The target is the chromosomal replication initiator DnaA C-terminal domain-containing protein from Rhodospirillales.

Target sequence: MSGYEQDRYSSSDGRATVRIGGSTSSAGYAGRAAIVTPERILSVMAEESGISLELLLCARRDRKIARPRQLAMYLMRKLCFELSLAKIGASVGGRDHKTVMHACDLMDYLLTRDRNLQDLQQRVLNRLYGSAQ

Starting nanobody, numbered sequentially: QVQLVESGGGLVQAGGSLRLSCAASGSIFRIIIMGWYRQAPGKERELVAAITSRGSTKYADSVKGRFTISRDNAKNTVYLQMNSLKPEDTAVYYCNFLLQPSGSRSNVLHHYWGKGTPVTVSS

Backbone model:
């Protein structure tokens, strides 16, 4: 695993919807996903941001498109922690691990000060896990 | 400022049971996922079970039917009931919370790990 901030991770290919009775997971690699999949995160991000899935996966770098894409990668890193940075990048238009690292660093910075990104994250988290108490 | 405290580990004979607890304390805005991981000597850390804030669960295949994860949201606590224990369940068990800590400008999701609680299952 590349060595930038190492959240402890594991993985699963579970469906986006919650499953009672469990999903598969295996030690240390992408064959075990968290309860939420990259595909579910991208779908919800597209809906909440108004940026189509095609645009999230494409190569365009316009900030309007890039920020939701970067937030999706960040959420994959946090919610699908069993996935390597390379696997996360592959899920988002074939991007490499350095792109994912950069996105995560940027989101760590912006999520403490950009209200629009904070609001978008909260809407996505609410869809995935329910409203904050 | 968030701390996790595990308890409930120890030595048990094969076929026995243990119940692990892990409580989170500190400035917490929202808990997203609570989970249990384990690591045997010389092996990679692996997911055992996880539960979301909405109550959905996931289990490793090796523990399905034997282990049950549950939570007490009022106490910010996750439990792992481990029944029908086998020697291959021997490991250090770690709890993990994915959560948003409290703060006027903080929305960053953080993984917090407990220090680990050893479980030894003798044959």
């Amino acid at each position: 695993m590349s060595g930038y901030e190492q959240d402890r991770y594991s993985s699963s290919d579970g469906r986006a919807t919650v499953r009672i009775g469990g999903s598969t997971s295996s030690a240390g690699y992408a064959g075990r996903a968290a309860i939420v999949t990259p595909e579910r995160i991208l779908s919800v991000m597209a809906e909440e941001s108004g940026i189509s899935l095609e645009l999230l996966l494409c190569a365009r770098r316009d900030r309007k498109i890039a920020r939701p894409r970067q937030l999706a990668m960040y959420l994959m890193r946090k919610l699908c922690f069993e996935l390597s940075l390379a696997k996360i990048g592959a899920s988002v238009g074939g991007r490499d691990h350095k792109t994912v690292m950069h996105a995560c660093d940027l989101m760590d910075y912006l999520l403490t000060r950009d209200r629009n990104l904070q609001d978008l994250q909260q809407r996505v988290l609410n869809r995935l896990y329910g409203s904050a108490q | 400022q968030v701390q996790l405290v595990e308890s409930g580990g120890g030595l048990v004979q094969a076929g026995g049971s243990l119940r692990l607890s892990c409580a989170a304390s500190g400035s917490i805005f929202r808990i997203i996922i609570m989970g249990w991981y384990r690591q045997a000597p010389g092996k990679e850390r692996e997911l055992v079970a996880a539960i979301t804030s909405r109550g959905s669960t996931k289990y490793a295949d090796s523990v399905k039917g034997r282990f049950t994860i549950s939570r007490d949201n009022a106490k910010n606590t996750v439990y792992l009931q481990m029944n029908s224990l086998k020697p291959e369940d021997t490991a250090v068990y770690y709890c993990n919370f994915l959560l948003q800590p409290s703060g006027s400008r903080s929305n960053v999701l953080h993984h917090y790990w407990g220090k680990g609680t050893p479980v030894t299952v003798s044959s």

All structures and binding effects here are computed, not measured.

## Trial 1: H111Y

Binder H111, in CDR3, hydrogen-bonds to the backbone of target K78 and rests against F81. Tyrosine gives a large predicted loss, with no reliable pose. Its longer, rigid side chain may be unable to make the same hydrogen bond.

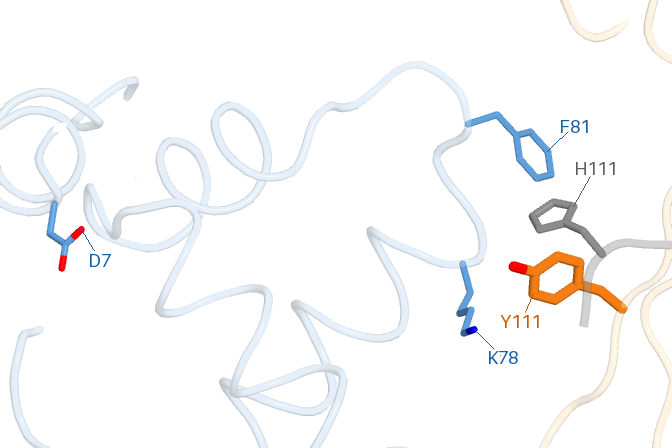
H111Y near target D7, K78 and F81, with the old side chain gray, the new one orange and target residues blue. Here and below, any dashes link polar atoms that lie close in one sampled model; the discussion ignores those that don't recur across predictions.

## Trial 2: I33P/S53K/R54S/S56P

Binder I33 (CDR1) and R54 (CDR2) lie against target Y129, S53 hydrogen-bonds to its backbone, and S56 has no lasting contact. The predicted loss is large, and the binding mode becomes uncertain. Replacing several partners of Y129 while adding two prolines could disrupt both loops, but no single change can be blamed.

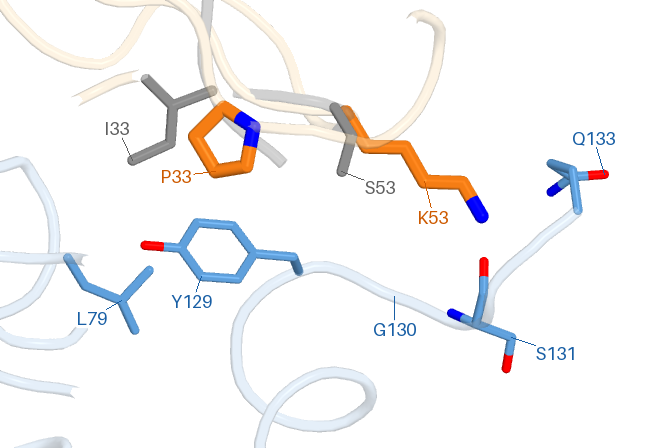
I33P and S53K overlaid on the baseline pose, near target L79, Y129 and G130.

## Trial 3: L109D

In CDR3, binder L109 touches target K78 and L125, while its backbone hydrogen-bonds to Y74 and K78. Aspartate brings a large predicted loss and no dependable placement. Despite the nearby lysine, a charge is probably costly on this partly nonpolar surface.

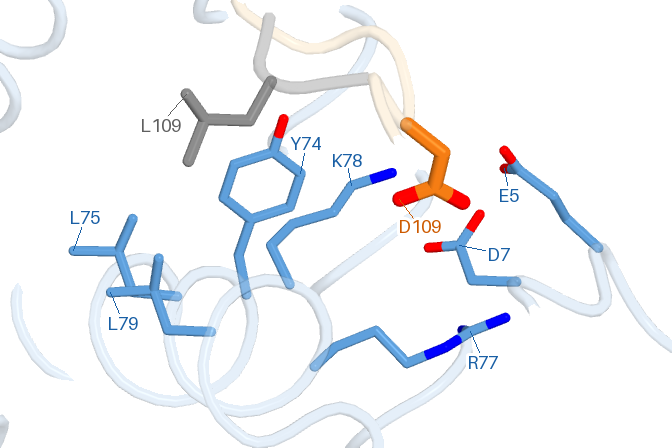
L109D overlaid on the baseline pose, near target Y74, L75, K78 and L79.

## Trial 4: L109W

Tryptophan replaces the same binder leucine, beside target K78 and L125. The result is a large predicted loss, without a trustworthy pose. Hydrophobicity alone seems insufficient: the bulky ring may push the loop away from its backbone hydrogen bonds.

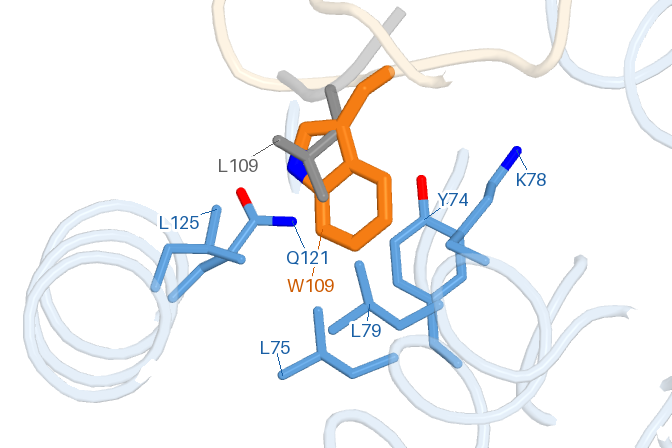
L109W near target Y74, K78 and L125.

## Trial 5: T52G

Binder T52, in CDR2, sits against target Y129. Glycine produces a predicted loss and leaves the pose unresolved. Removing the side chain probably takes support from the tyrosine and may loosen the loop.

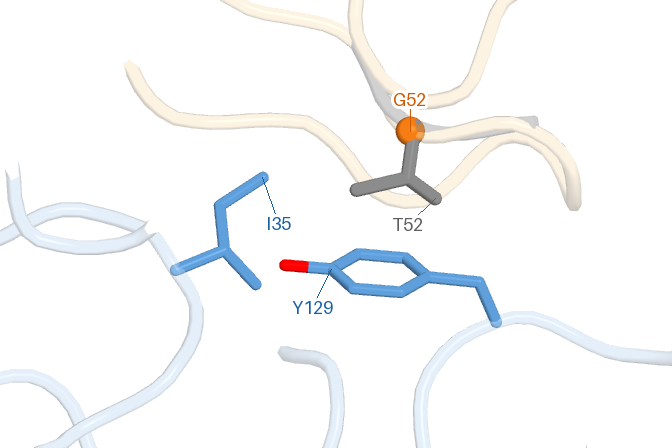
T52G overlaid on the baseline pose, near target I35 and Y129.

## Trial 6: L98F

Binder L98, in CDR3, contacts target K78 and L79. A predicted loss follows, and no pose is convincing. The flat ring may fit this spot less well than leucine's branched end.

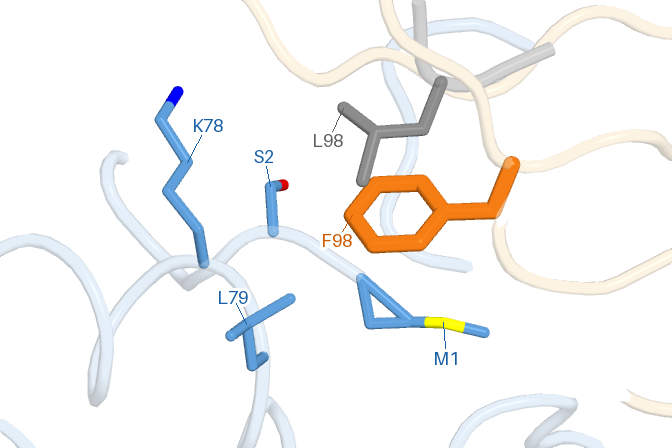
L98F near target K78 and L79.

## Trial 7: R30P

From CDR1, binder R30 hydrogen-bonds to target Q122, N126 and the G130 backbone, and touches A132. Proline comes with a predicted loss and an uncertain placement. It lacks arginine's reach and hydrogen-bond donors, so it probably cannot maintain that network.

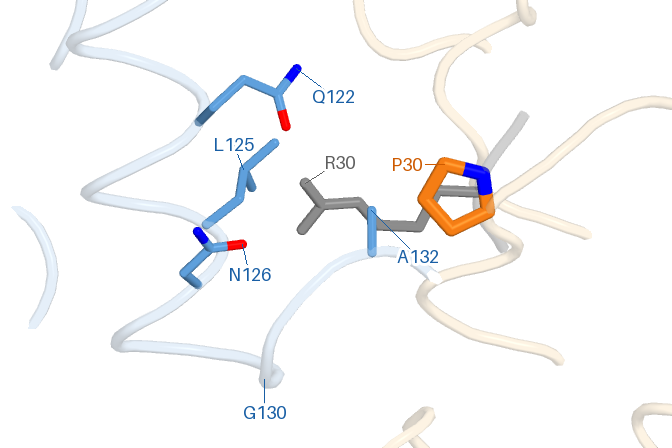
R30P overlaid on the baseline pose, near target Q122, N126, G130 and A132.

## Trial 8: R30Y/T52N/R105Q/L109I

These changes replace binder R30 with its polar network, T52 beside target Y129, R105 grazing Q118, and L109 against K78 and L125. Together they give a large predicted loss, with no credible pose. Three of these positions have already proved sensitive individually, though their shares here cannot be separated.

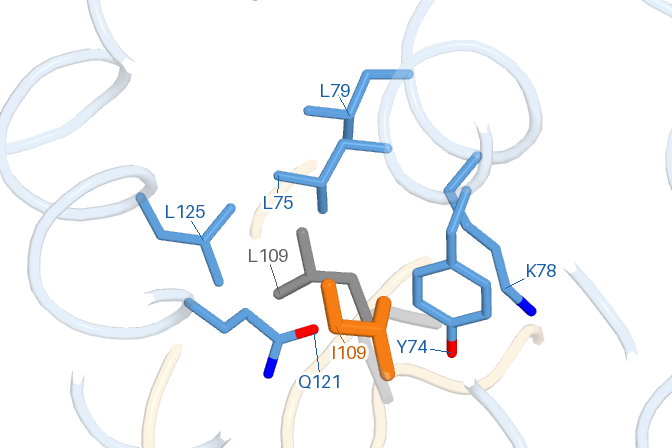
L109I near target Y74, K78 and L125.

## Trial 9: L109F

Phenylalanine takes the place of binder L109 against target K78 and L125. The predicted loss is large, and the complex has no well-defined arrangement. Taken with aspartate and tryptophan, this suggests that the site needs both leucine's nonpolar character and its shape.

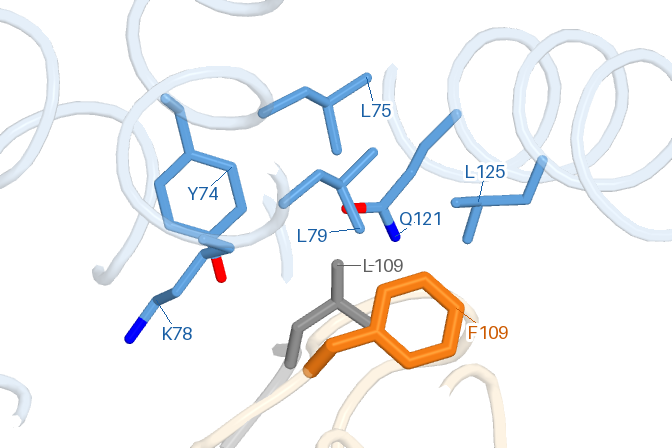
L109F overlaid on the baseline pose, near target Y74, K78 and L125.

## Trial 10: H111R

Arginine replaces binder H111, which touches target F81 and hydrogen-bonds to the K78 backbone. This is a predicted gain and becomes the baseline. In a shifted pose, R111 keeps the K78 bond, leaves F81 and adds a backbone-to-backbone hydrogen bond with target E5. A flexible, positive donor may suit this spot beside the acidic N-terminal stretch better than histidine or tyrosine does.

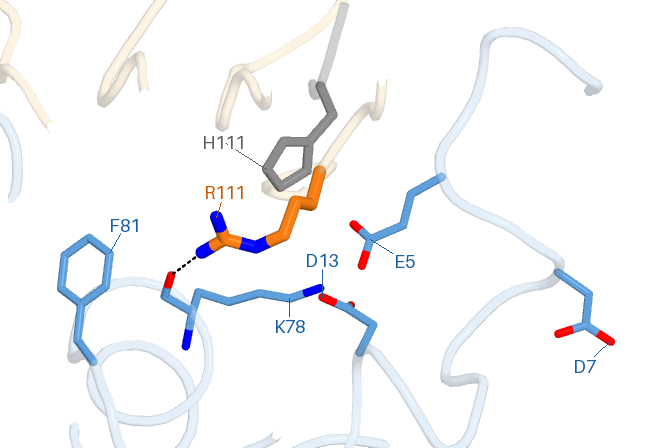
H111R near target E5, D7, K78 and F81.

## Trial 11: H110Y

In the new baseline, binder H110 of CDR3 leans on target Y4. Tyrosine yields a predicted gain and is carried forward alongside H111R. Y110 still meets Y4, while the pose moves and binder framework residue L47 loses contact with target F81. A larger aromatic surface might help, but the contacts do not clearly explain the gain.

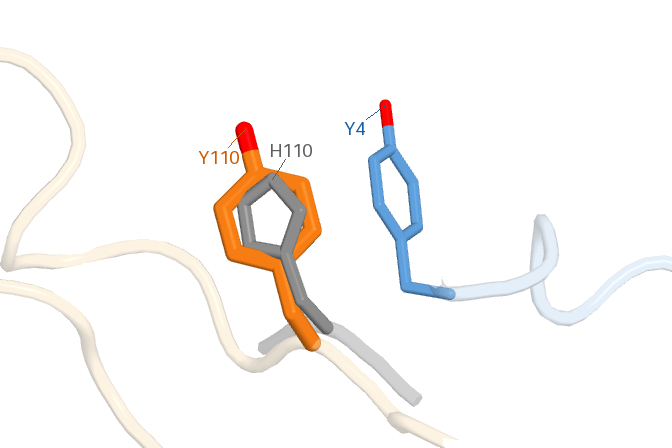
H110Y beside target Y4.

## Trial 12: S53T/R54L/S104L/R111E

Binder S53 hydrogen-bonds to the backbone of target Y129, while R54 lies against Y129 and bonds to the R127 and L128 backbones. S104 grazes target T112. Binder R111 now forms a salt bridge with target D7, besides its E5 and K78 bonds.

The combination shows a large predicted loss. The pose shifts and all those polar links disappear. L54 stays against Y129, T53 only brushes it, L104 finds no stable partner and E111 just reaches target Y9. Charge reversal near D7 is a plausible contributor, but is not tested alone.

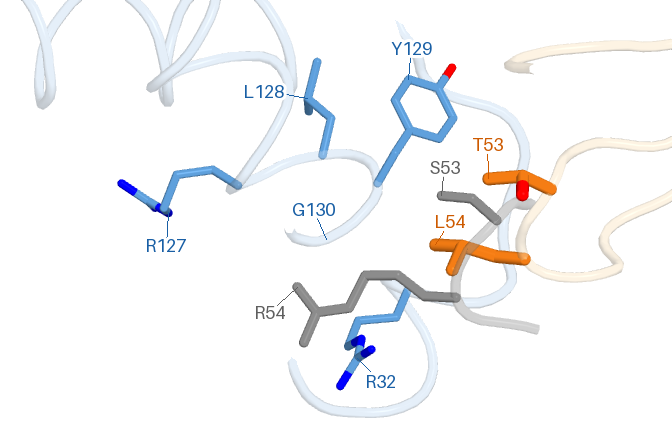
R54L and S53T near target R127, L128 and Y129.

## Trial 13: F29Y/R54V/R105G/N107G

Binder F29, in CDR1, touches target A132, and R54 contacts Y129 and the R127 and L128 backbones. In CDR3, R105 rests on target T112, while N107 meets target L111 and Q118 and bonds through its backbone to Q121.

A predicted gain makes this set the baseline. The pose shifts, and Y29 keeps A132 while adding a hydrogen bond to Q122. V54 retains Y129 without arginine's hydrogen bonds, G107 keeps the Q121 bond, and G105 only skims T112. Binder R30 regains its bond to the target G130 backbone, and binder V108 meets target L111. The added hydroxyl and a more flexible CDR3 may help, but credit belongs to the set.

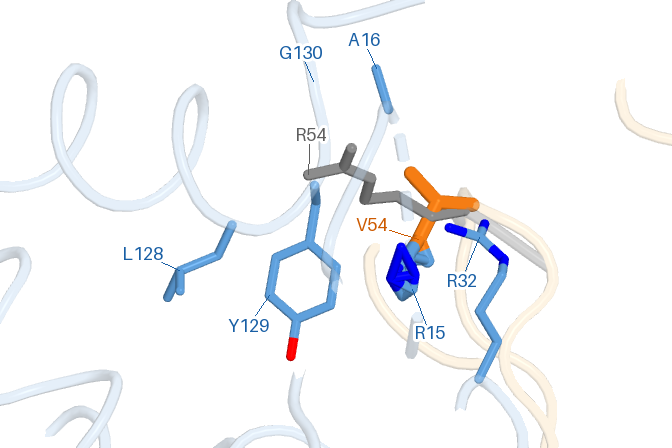
R54V near target L128, Y129 and G130, with the old binder overlaid on the new pose.

## Trial 14: R30K/V54M/K58N/S106Y

Binder R30 bonds to target N126 and the G130 backbone and touches A132. V54 sits against Y129, K58 of CDR2 lies along I35 and F81, and S106 has no persistent partner.

The outcome is a large predicted loss. In the altered pose, K30 bonds to Q122 instead, M54 only grazes N126, N58 trades F81 for A34, and Y106 remains unengaged. Binder Y29 loses A132, although binder I33 and L47 pick up target Y129 and R32, respectively. A weaker hold on the target's C-terminal end may be responsible, though no change is isolated.

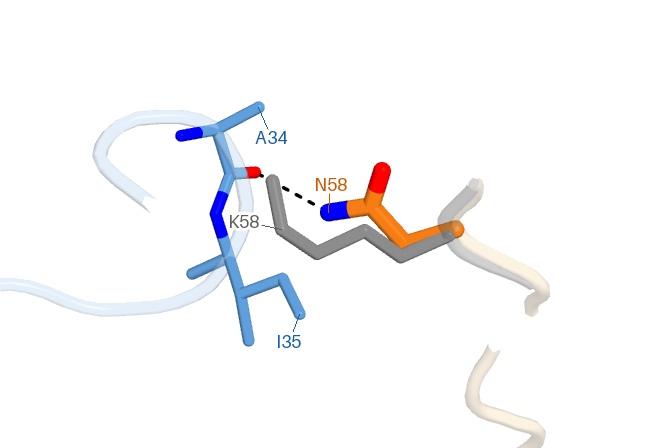
K58N near target A34 and I35, with the old binder overlaid on the new pose.

## Trial 15: L98I

Binder L98 rests against target K78 in the baseline. Isoleucine leads to a predicted loss. The pose moves, I98 makes only marginal contact with K78 and L79, and binder R111 loses its bond to the K78 backbone. As with phenylalanine, shape seems to matter: branching closer to the backbone may spoil the fit.

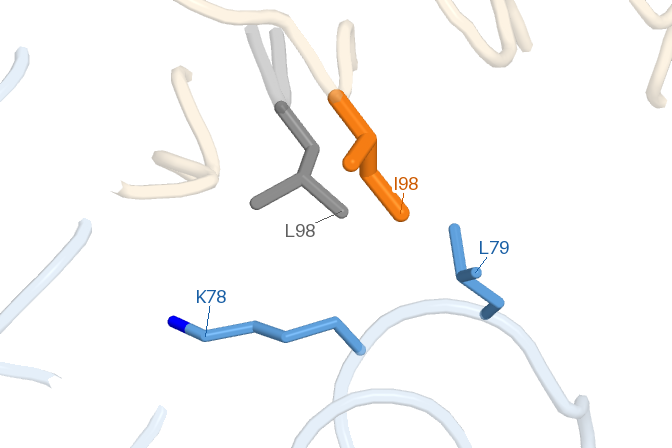
L98I near target K78 and L79.

## What the predictions favor

The best design comes from trial 13 and carries F29Y/R54V/R105G/N107G/H110Y/H111R. It shows a large predicted gain over the start, with a confidently modelled interface.

Final sequence: QVQLVESGGGLVQAGGSLRLSCAASGSIYRIIIMGWYRQAPGKERELVAAITSVGSTKYADSVKGRFTISRDNAKNTVYLQMNSLKPEDTAVYYCNFLLQPSGSGSGVLYRYWGKGTPVTVSS

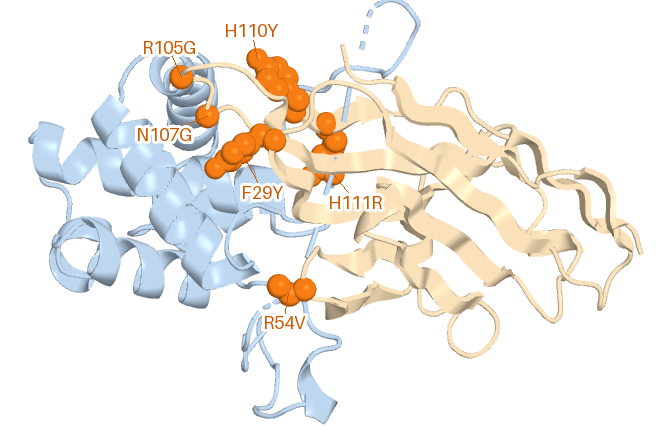
The final complex, with the target pale blue, the binder pale orange and side chains that differ from the start as orange spheres.

Around target K78, the predictions favor leucine at binder positions 98 and 109, with the 109 backbone bonding to Y74 and K78. Arginine suits binder position 111, where it links target D7 and the K78 backbone. Tyrosine is preferred to histidine at 110, for less certain reasons.

Toward the target's C-terminus, the favored design uses hydrogen-bonding side chains: binder Y29 for Q122, and R30 for N126 and the G130 backbone. Compact binder residues I32, T52 and V54 surround target Y129, while I33, L47, A50 and K58 cover target F81. Binder G107 holds target Q121 through its backbone, and V108 meets target D108 and L111. Support for Y29, V54 and the two glycines comes only from their combination.

The predictions argue against aromatic or acidic residues at binder position 109, phenylalanine or isoleucine at 98, tyrosine at 111, proline at 30 and glycine at 52. A negative charge at 111 is also suspect, though tested only with other changes.